Engineer: A helix-borne tryptophan stands out at this site on the DUF2384 domain-containing protein from Persicirhabdus sediminis. The target sequence is MSSATLQQGLAFTLVENIKQKLACTDQEMASALGISLSTYARLKRTPNSSISQISSEKIYRILSAINTAYQTFDSEEDAELWLKYPSAELAGIPAHILLHEPGTTKVIQELRKIQQGVFA

The starting nanobody, numbered sequentially, is QVKLQESGGGLVQPGESLTLSCAVSVRVSFPASLGWYRQAPGKQREMVASIKFYGKTDYLDSVKGRFTVSRDNTKNTVKLQMNSLKPEDTAIYYCNARYSLKSGSADYWGQGTQVTVSS

In silico complex, binder last:
């Protein structure tokens, strides 16, 4: 019982919250988790569903980038705005780029440059 | 290096209008507030108008209803429409780009353009 409980992954409701923050599609989020769209749909319609430990590790990586954005800008609104608008430096939308490596790392690196005042 | 270039200043009569324009050479696809400050002789620089990347504006109370700020993110420009100008609007007007970071604000300034409203 305790071992099975400790191996339970993140709640699917967290995944949906992240998808909403990033304004991405079910297909994009499923790809980010390393699961099929049909598996994603099943998790979505299942009450109290959880994702695997492997998928949870991918969510933690994605959250690291989102949290870095929150640590960079004065408000969560500005951070989410930055994530959802095209970036010339990243050649794309950070919210889409951060879903997969090496894109997650590139988004974090760009945020670190901003924190250091690279525009000054 | 961020560069801001103002244009559109000049000498006008009270009640007339001017449009200031600012070309921004920064990589402008990130959220920043753009805006206009002014400085009259012997006075401190003051914020006149600002506009966030997504369009939210803020104005100095004495210019509300007379001045309108706008930005075009695709052309990297910000404009200030100044209507019903008064002698107290006489100042050097500066374009500004501001990033509000947890570590503090980063500000970039243009060289300024003179607006003179005859008394």
């Amino acid at each position: 019982m305790s071992s099975a409980t400790l191996q339970q992954g993140l709640a699917f409701t967290l995944v949906e919250n992240i998808k909403q923050k990033l304004a991405c599609t079910d297909q994009e989020m499923a790809s980010a988790l390393g699961i099929s769209l049909s598996t994603y749909a099943r998790l979505k319609r299942t009450p109290n569903s959880s994702i695997s430990q492997i998928s949870s590790e991918k969510i933690y990586r994605i959250l690291s980038a989102i949290n870095t954005a929150y640590q960079t800008f004065d408000s969560e609104e500005d951070a989410e705005l930055w994530l959802k608008y095209p970036s010339a430096e990243l050649a794309g939308i950070p919210a889409h780029i951060l879903l997969h490596e090496p894109g997650t790392t590139k988004v974090i690196q760009e945020l670190r440059k901003i924190q250091q005042g690279v525009f000054a | 290096q961020v560069k801001l270039q103002e244009s559109g200043g000049g000498l006008v009569q009270p009640g007339e209008s001017l449009t200031l324009s600012c070309a921004v050479s920064v990589r402008v696809s990130f959220p920043a507030s753009l805006g206009w400050y002014r400085q009259a002789p012997g006075k401190q620089r003051e914020m006149v108008a600002s506009i966030k990347f997504y369009g939210k504006t803020d104005y100095l109370d004495s210019v509300k209803g007379r001045f309108t700020v706008s930005r075009d993110n695709t052309k990297n420009t910000v404009k200030l429409q100044m209507n019903s100008l008064k002698p107290e609007d006489t100042a050097i007007y500066y374009c500004n780009a501001r990033y509000s970071l947890k570590s503090g604000s980063a500000d970039y300034w243009g060289q300024g353009t003179q607006v003179t409203v005859s008394s």

Analyst: That is the target's Trp82, which the binder's Phe30 rests against. Every structure and outcome here is computed, with no measured affinity behind it.

Engineer: The binder's Leu101, in CDR3, contacts the target's Thr72, Phe73 and Ile114. Is the L101H mutant worse than the starting design?

Analyst: Yes, predicted binding is worse, so the start remains the current lead. No reliable pose emerges; a polar ring probably suits this greasy patch poorly.

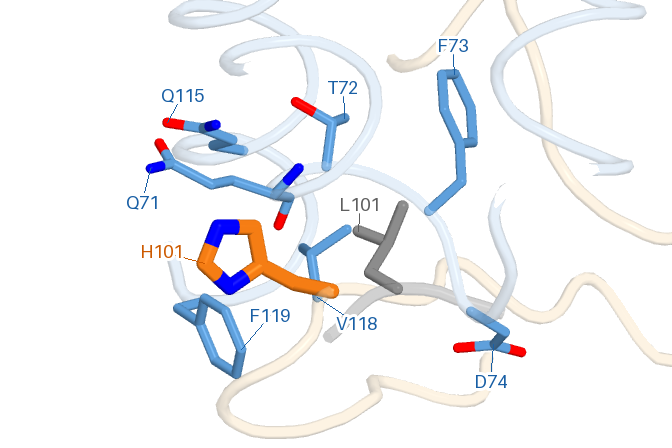
L101H near target Thr72 and Phe73, with the old side chain gray, the new one orange and target residues blue. Only one of the repeated predictions is pictured each time, with dashes for its possible hydrogen bonds; the text goes by what most predictions agree on, which may be fewer bonds.

Engineer: Val28, in CDR1, has no lasting target contact. If I order V28G, should I expect better or worse binding?

Analyst: Better, by prediction, and it becomes the current lead. Gly28 makes no lasting contact either, but Pro31 gains the target's Ile114, Phe53 gains Trp82, and Tyr54 hydrogen-bonds to Asp78. Glycine's flexibility may let the loop settle differently.

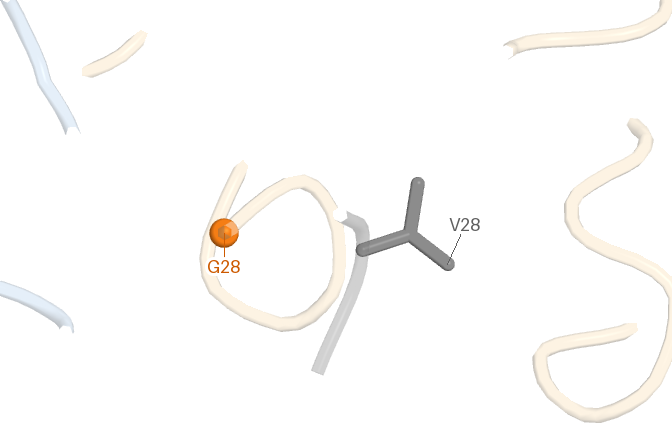
V28G, with the old binder overlaid on the new pose and no target residue near enough to draw.

Engineer: Phe53, in CDR2, now lies against the target's Phe73 and Trp82. What's the likely effect of F53Y?

Analyst: A predicted loss in binding. Tyr53 meets the target's Tyr85 instead, perhaps because its hydroxyl fits poorly among those aromatic rings.

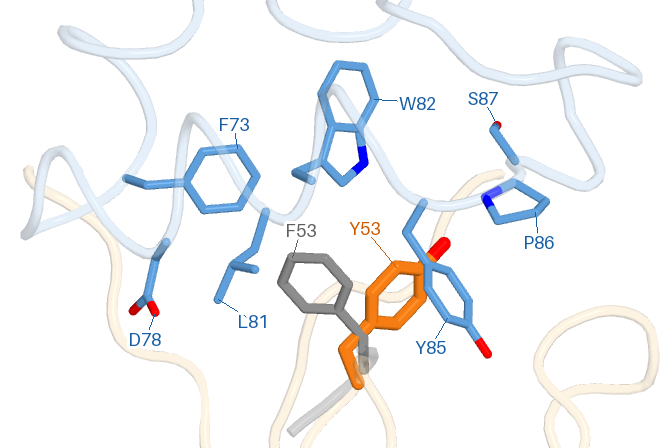
F53Y beside target Phe73, Trp82 and Tyr85.

Engineer: True or false: F53L, at that same Phe73 and Trp82 contact, would cost binding.

Analyst: True, in the prediction. Leu53 also ends up on Tyr85, while Pro31 loses Phe73 and Ile114, and Tyr54 its bond to Asp78. Hydrophobicity alone seems insufficient.

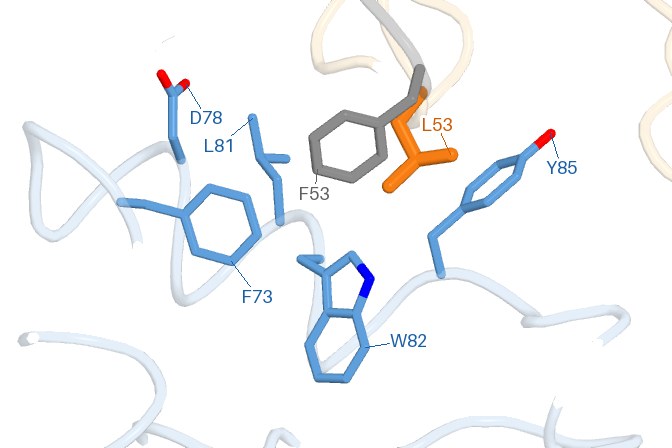
F53L beside target Phe73, Trp82 and Tyr85.

Engineer: Lys102, in CDR3, touches the target's Gln71, Phe73 and Asp74 and pairs backbones with Thr72. Is K102Y worse than the current lead?

Analyst: Yes, predicted to be far worse. It has no dependable pose. A bulky ring may disturb the backbone pairing that a slender lysine permits.

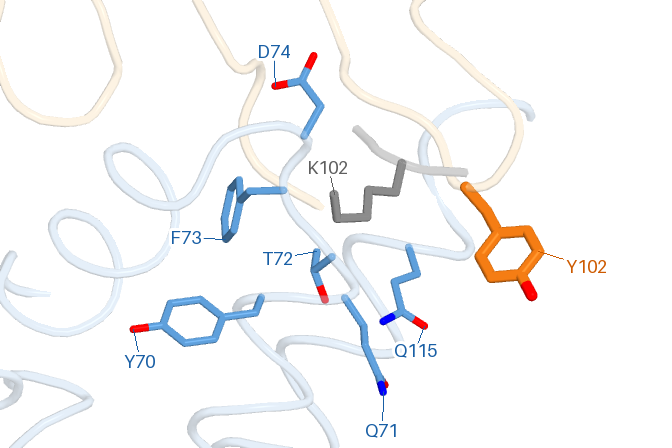
K102Y overlaid on the earlier pose, near target Gln71, Thr72 and Asp74.

Engineer: Tyr99, in CDR3, leans on the target's Val118. Would Y99T bind better or worse?

Analyst: Worse; computed binding drops sharply. The pose becomes uncertain, possibly because threonine is too short to cover Val118 or brace the loop.

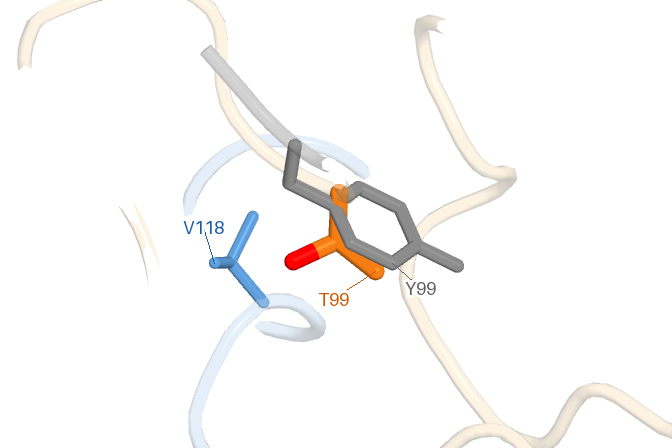
Y99T overlaid on the earlier pose, near target Val118.

Engineer: Ser100, in CDR3, shares a backbone hydrogen bond with the target's Asp74. What's the likely effect of S100R?

Analyst: A predicted gain, so the current lead now carries V28G and S100R. Arg100 keeps that bond. Phe30 takes over Phe73 and Ile114 from Pro31, and Phe53 gains Asp78, though Lys52 loses its salt bridge there. Positive charge near Asp74 may help, but Arg100 shows no salt bridge.

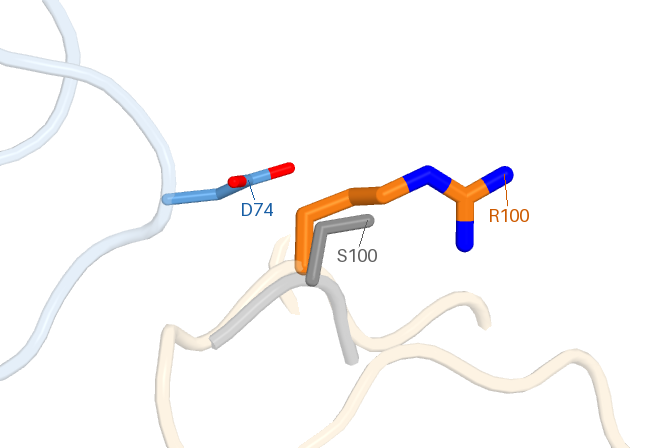
S100R beside target Asp74.

Engineer: Phe30, in CDR1, now nestles against the target's Phe73, Trp82 and Ile114. True or false: F30Y would cost binding.

Analyst: True, as modelled. Tyr30 holds no stable contact, and Lys102 and Ser103 lose bonds to the target backbone, despite new contacts at Val118. This nonpolar cluster probably cannot accommodate a hydroxyl.

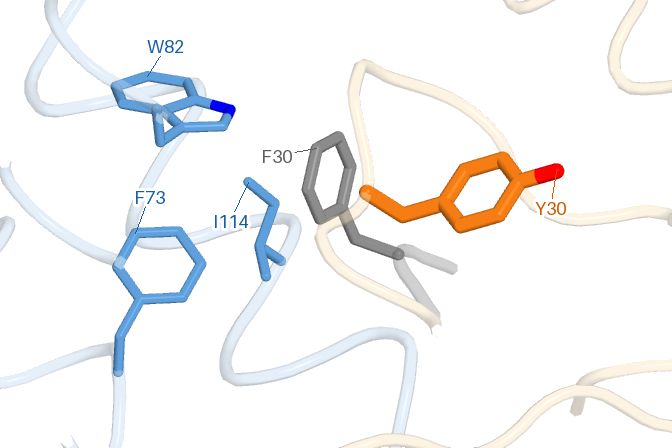
F30Y beside target Phe73, Trp82 and Ile114.

Engineer: Back to Leu101, on the target's Thr72, Phe73 and Ile114. Is L101M worse than the current lead?

Analyst: Yes, far worse by prediction. No trustworthy pose appears. Methionine is nonpolar, so alongside histidine this suggests that leucine's branched shape matters too.

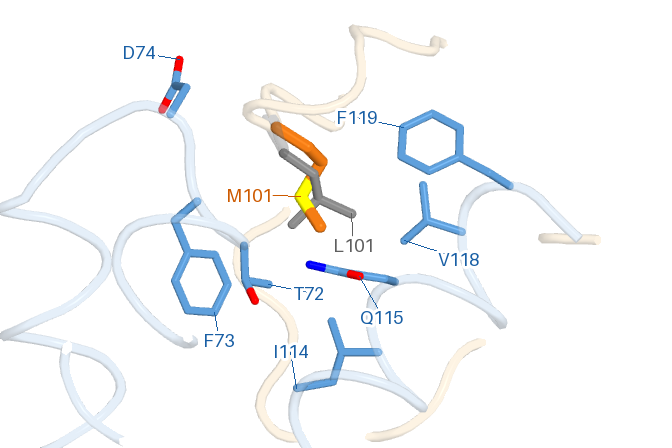
L101M near target Thr72, Phe73 and Ile114.

Engineer: Phe53 now contacts the target's Asp78, Leu81 and Trp82. Should I expect better or worse binding from F53I?

Analyst: Much worse, the prediction says. Ile53 only grazes Asp78, Leu81 and Tyr85, and Ser103 loses its bond to Gln115, although Val26 and Leu101 gain contacts. All three replacements lose Trp82, suggesting a need for a plain aromatic ring.

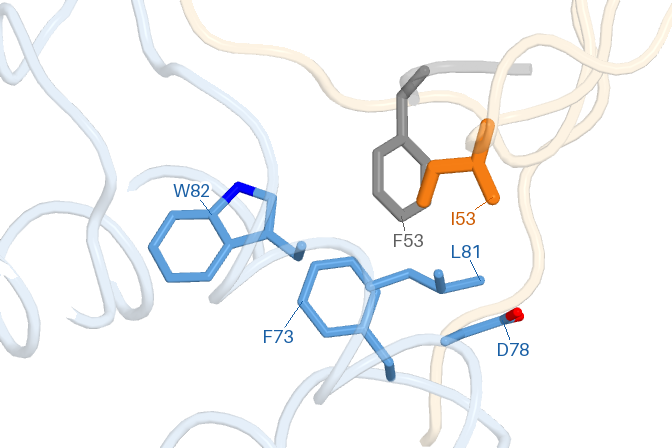
F53I beside target Asp78, Leu81 and Trp82.

Engineer: Tyr108, in CDR3, just brushes the target's Val118. What's the likely effect of Y108R?

Analyst: A large predicted loss. Arg108 hydrogen-bonds to the Val118 backbone, but the binder shifts, pulling Phe53 off Asp78 and Trp82. The new bond apparently cannot repay that packing.

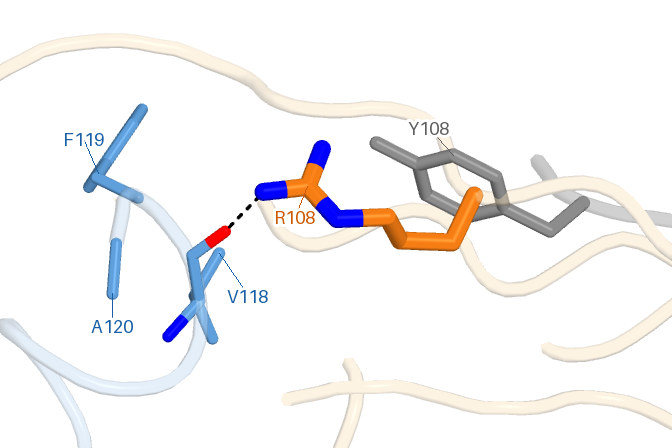
Y108R near target Val118, Phe119 and Ala120.

Engineer: Ser29, in CDR1, makes only glancing contact with the target's Gly117. True or false: S29A would cost binding.

Analyst: True, and the predicted loss is large. No convincing pose remains, which so faint a contact doesn't explain.

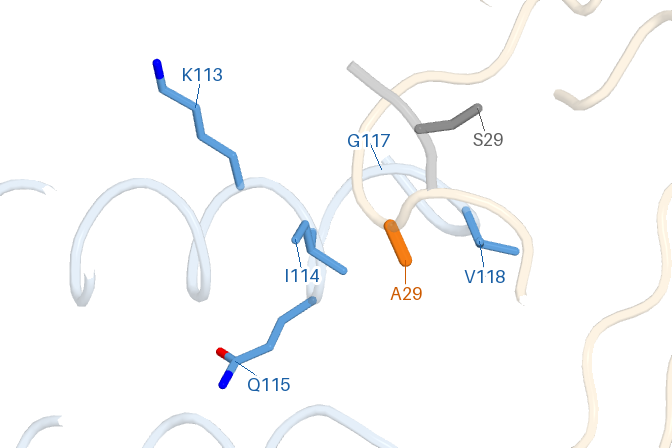
S29A overlaid on the earlier pose, near target Ile114, Gly117 and Val118.

Engineer: Ser103, in CDR3, hydrogen-bonds to the target's Gln115 backbone and touches Phe119. Is S103G worse than the current lead?

Analyst: Yes, predicted to be far worse. Gly103 loses the bond and scarcely reaches Phe119. Ser29 gains Glu110 and Ile114, but Phe30 leaves its whole cluster. Serine probably anchors the loop.

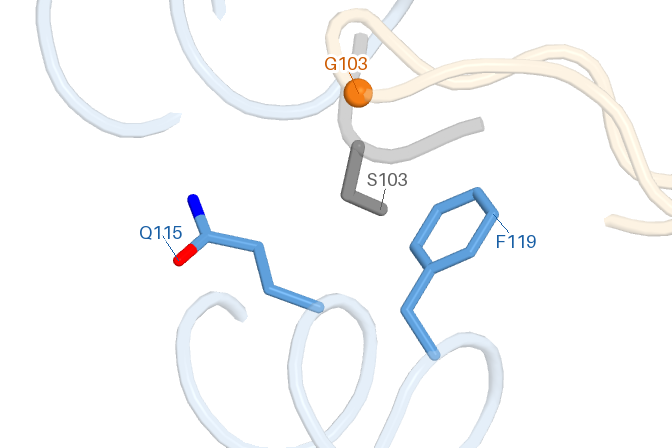
S103G beside target Gln115 and Phe119.

Engineer: Gly55, in CDR2, skims the target's Tyr85. Would a G55Y mutant bind better or worse?

Analyst: Worse; predicted binding drops. Tyr55 reaches Leu81 and Tyr85, and Lys52 regains its salt bridge, but Phe30 loses Phe73 and Ile114, and Phe53 loses Trp82. Bulk at the edge seems to unseat the center.

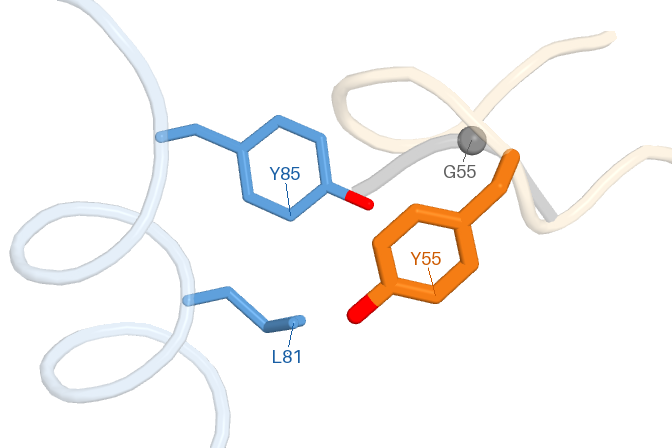
G55Y near target Leu81 and Tyr85, with the old binder overlaid on the new pose.

Engineer: Returning to Phe30, against the target's Phe73, Trp82 and Ile114, what's the likely effect of F30S?

Analyst: A steep predicted loss. Ser30 finds no lasting partner, the pose moves, and Lys102 and Ser103 lose bonds to the target backbone. Like tyrosine, serine is probably too polar here, and it is also much smaller.

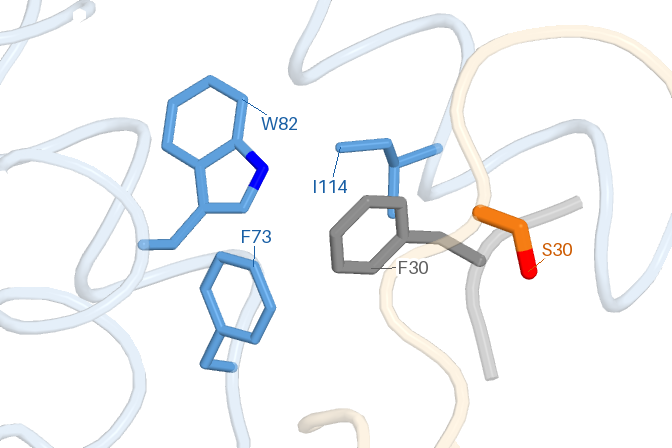
F30S beside target Phe73, Trp82 and Ile114.

Engineer: Gly104, in CDR3, hardly touches the target's Phe119. True or false: G104V would cost binding.

Analyst: False; it gains greatly in predicted binding and joins the current lead. Val104 sits against Val118, Ser29 settles on Gly117, Arg100 presses on Asp74, and Ser105 hydrogen-bonds to Asp74. Valine likely covers nonpolar surface while stiffening the loop.

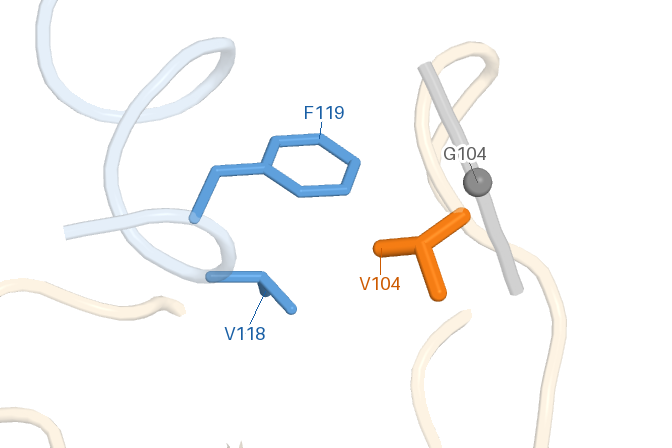
G104V beside target Val118 and Phe119.

Engineer: Tyr54, in CDR2, rests on the target's Leu81 and Tyr85. Is Y54F worse than the current lead?

Analyst: Yes, far worse as computed. Phe54 keeps both contacts and adds Trp82, but the pose shifts and Phe53 loses Asp78 and Trp82. The hydroxyl may help orient the loop, though it has no evident hydrogen bond in the current lead.

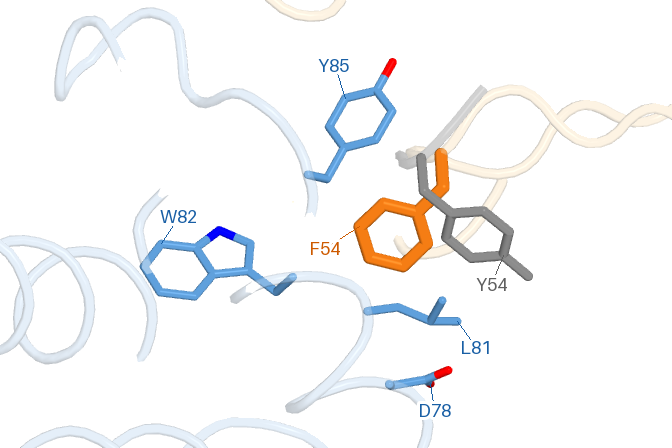
Y54F beside target Leu81, Trp82 and Tyr85.

Engineer: Which design comes out best overall?

Analyst: The one combining V28G, S100R and G104V, with a confidently modelled interface and far better predicted binding than the start: QVKLQESGGGLVQPGESLTLSCAVSVRGSFPASLGWYRQAPGKQREMVASIKFYGKTDYLDSVKGRFTVSRDNTKNTVKLQMNSLKPEDTAIYYCNARYRLKSVSADYWGQGTQVTVSS

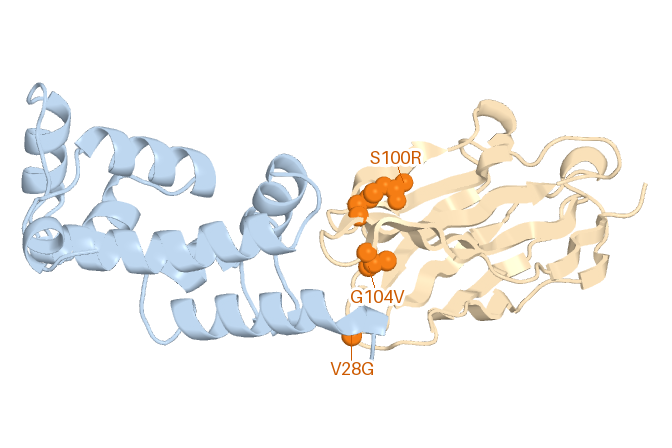
The whole final complex, with the target pale blue, the binder pale orange and side chains differing from the start as orange spheres.

Engineer: So what does this target want from a binder?

Analyst: The predictions favor closely fitted nonpolar side chains at the center: Phe30 on the target's Phe73, Trp82 and Ile114; Phe53 on Asp78, Leu81 and Trp82; and Leu101 on Thr72, Phe73 and Ile114. Tyr54 covers Leu81 and Tyr85, while Tyr99 and Val104 cover Val118.

They also favor hydrogen bonds along CDR3, with Arg100 and Lys102 pairing backbones with Asp74 and Thr72, and small polar Ser103 and Ser105 bonding to Gln115 and Asp74. Flexible Gly28 is preferred, as is keeping Ser29, Gly55 and Tyr108.

They disfavor polar groups or altered shapes at binder positions 30, 53 and 101, a ring at 102, removing Tyr54's hydroxyl, and new edge contacts that pull the phenylalanines out of the cluster around Trp82.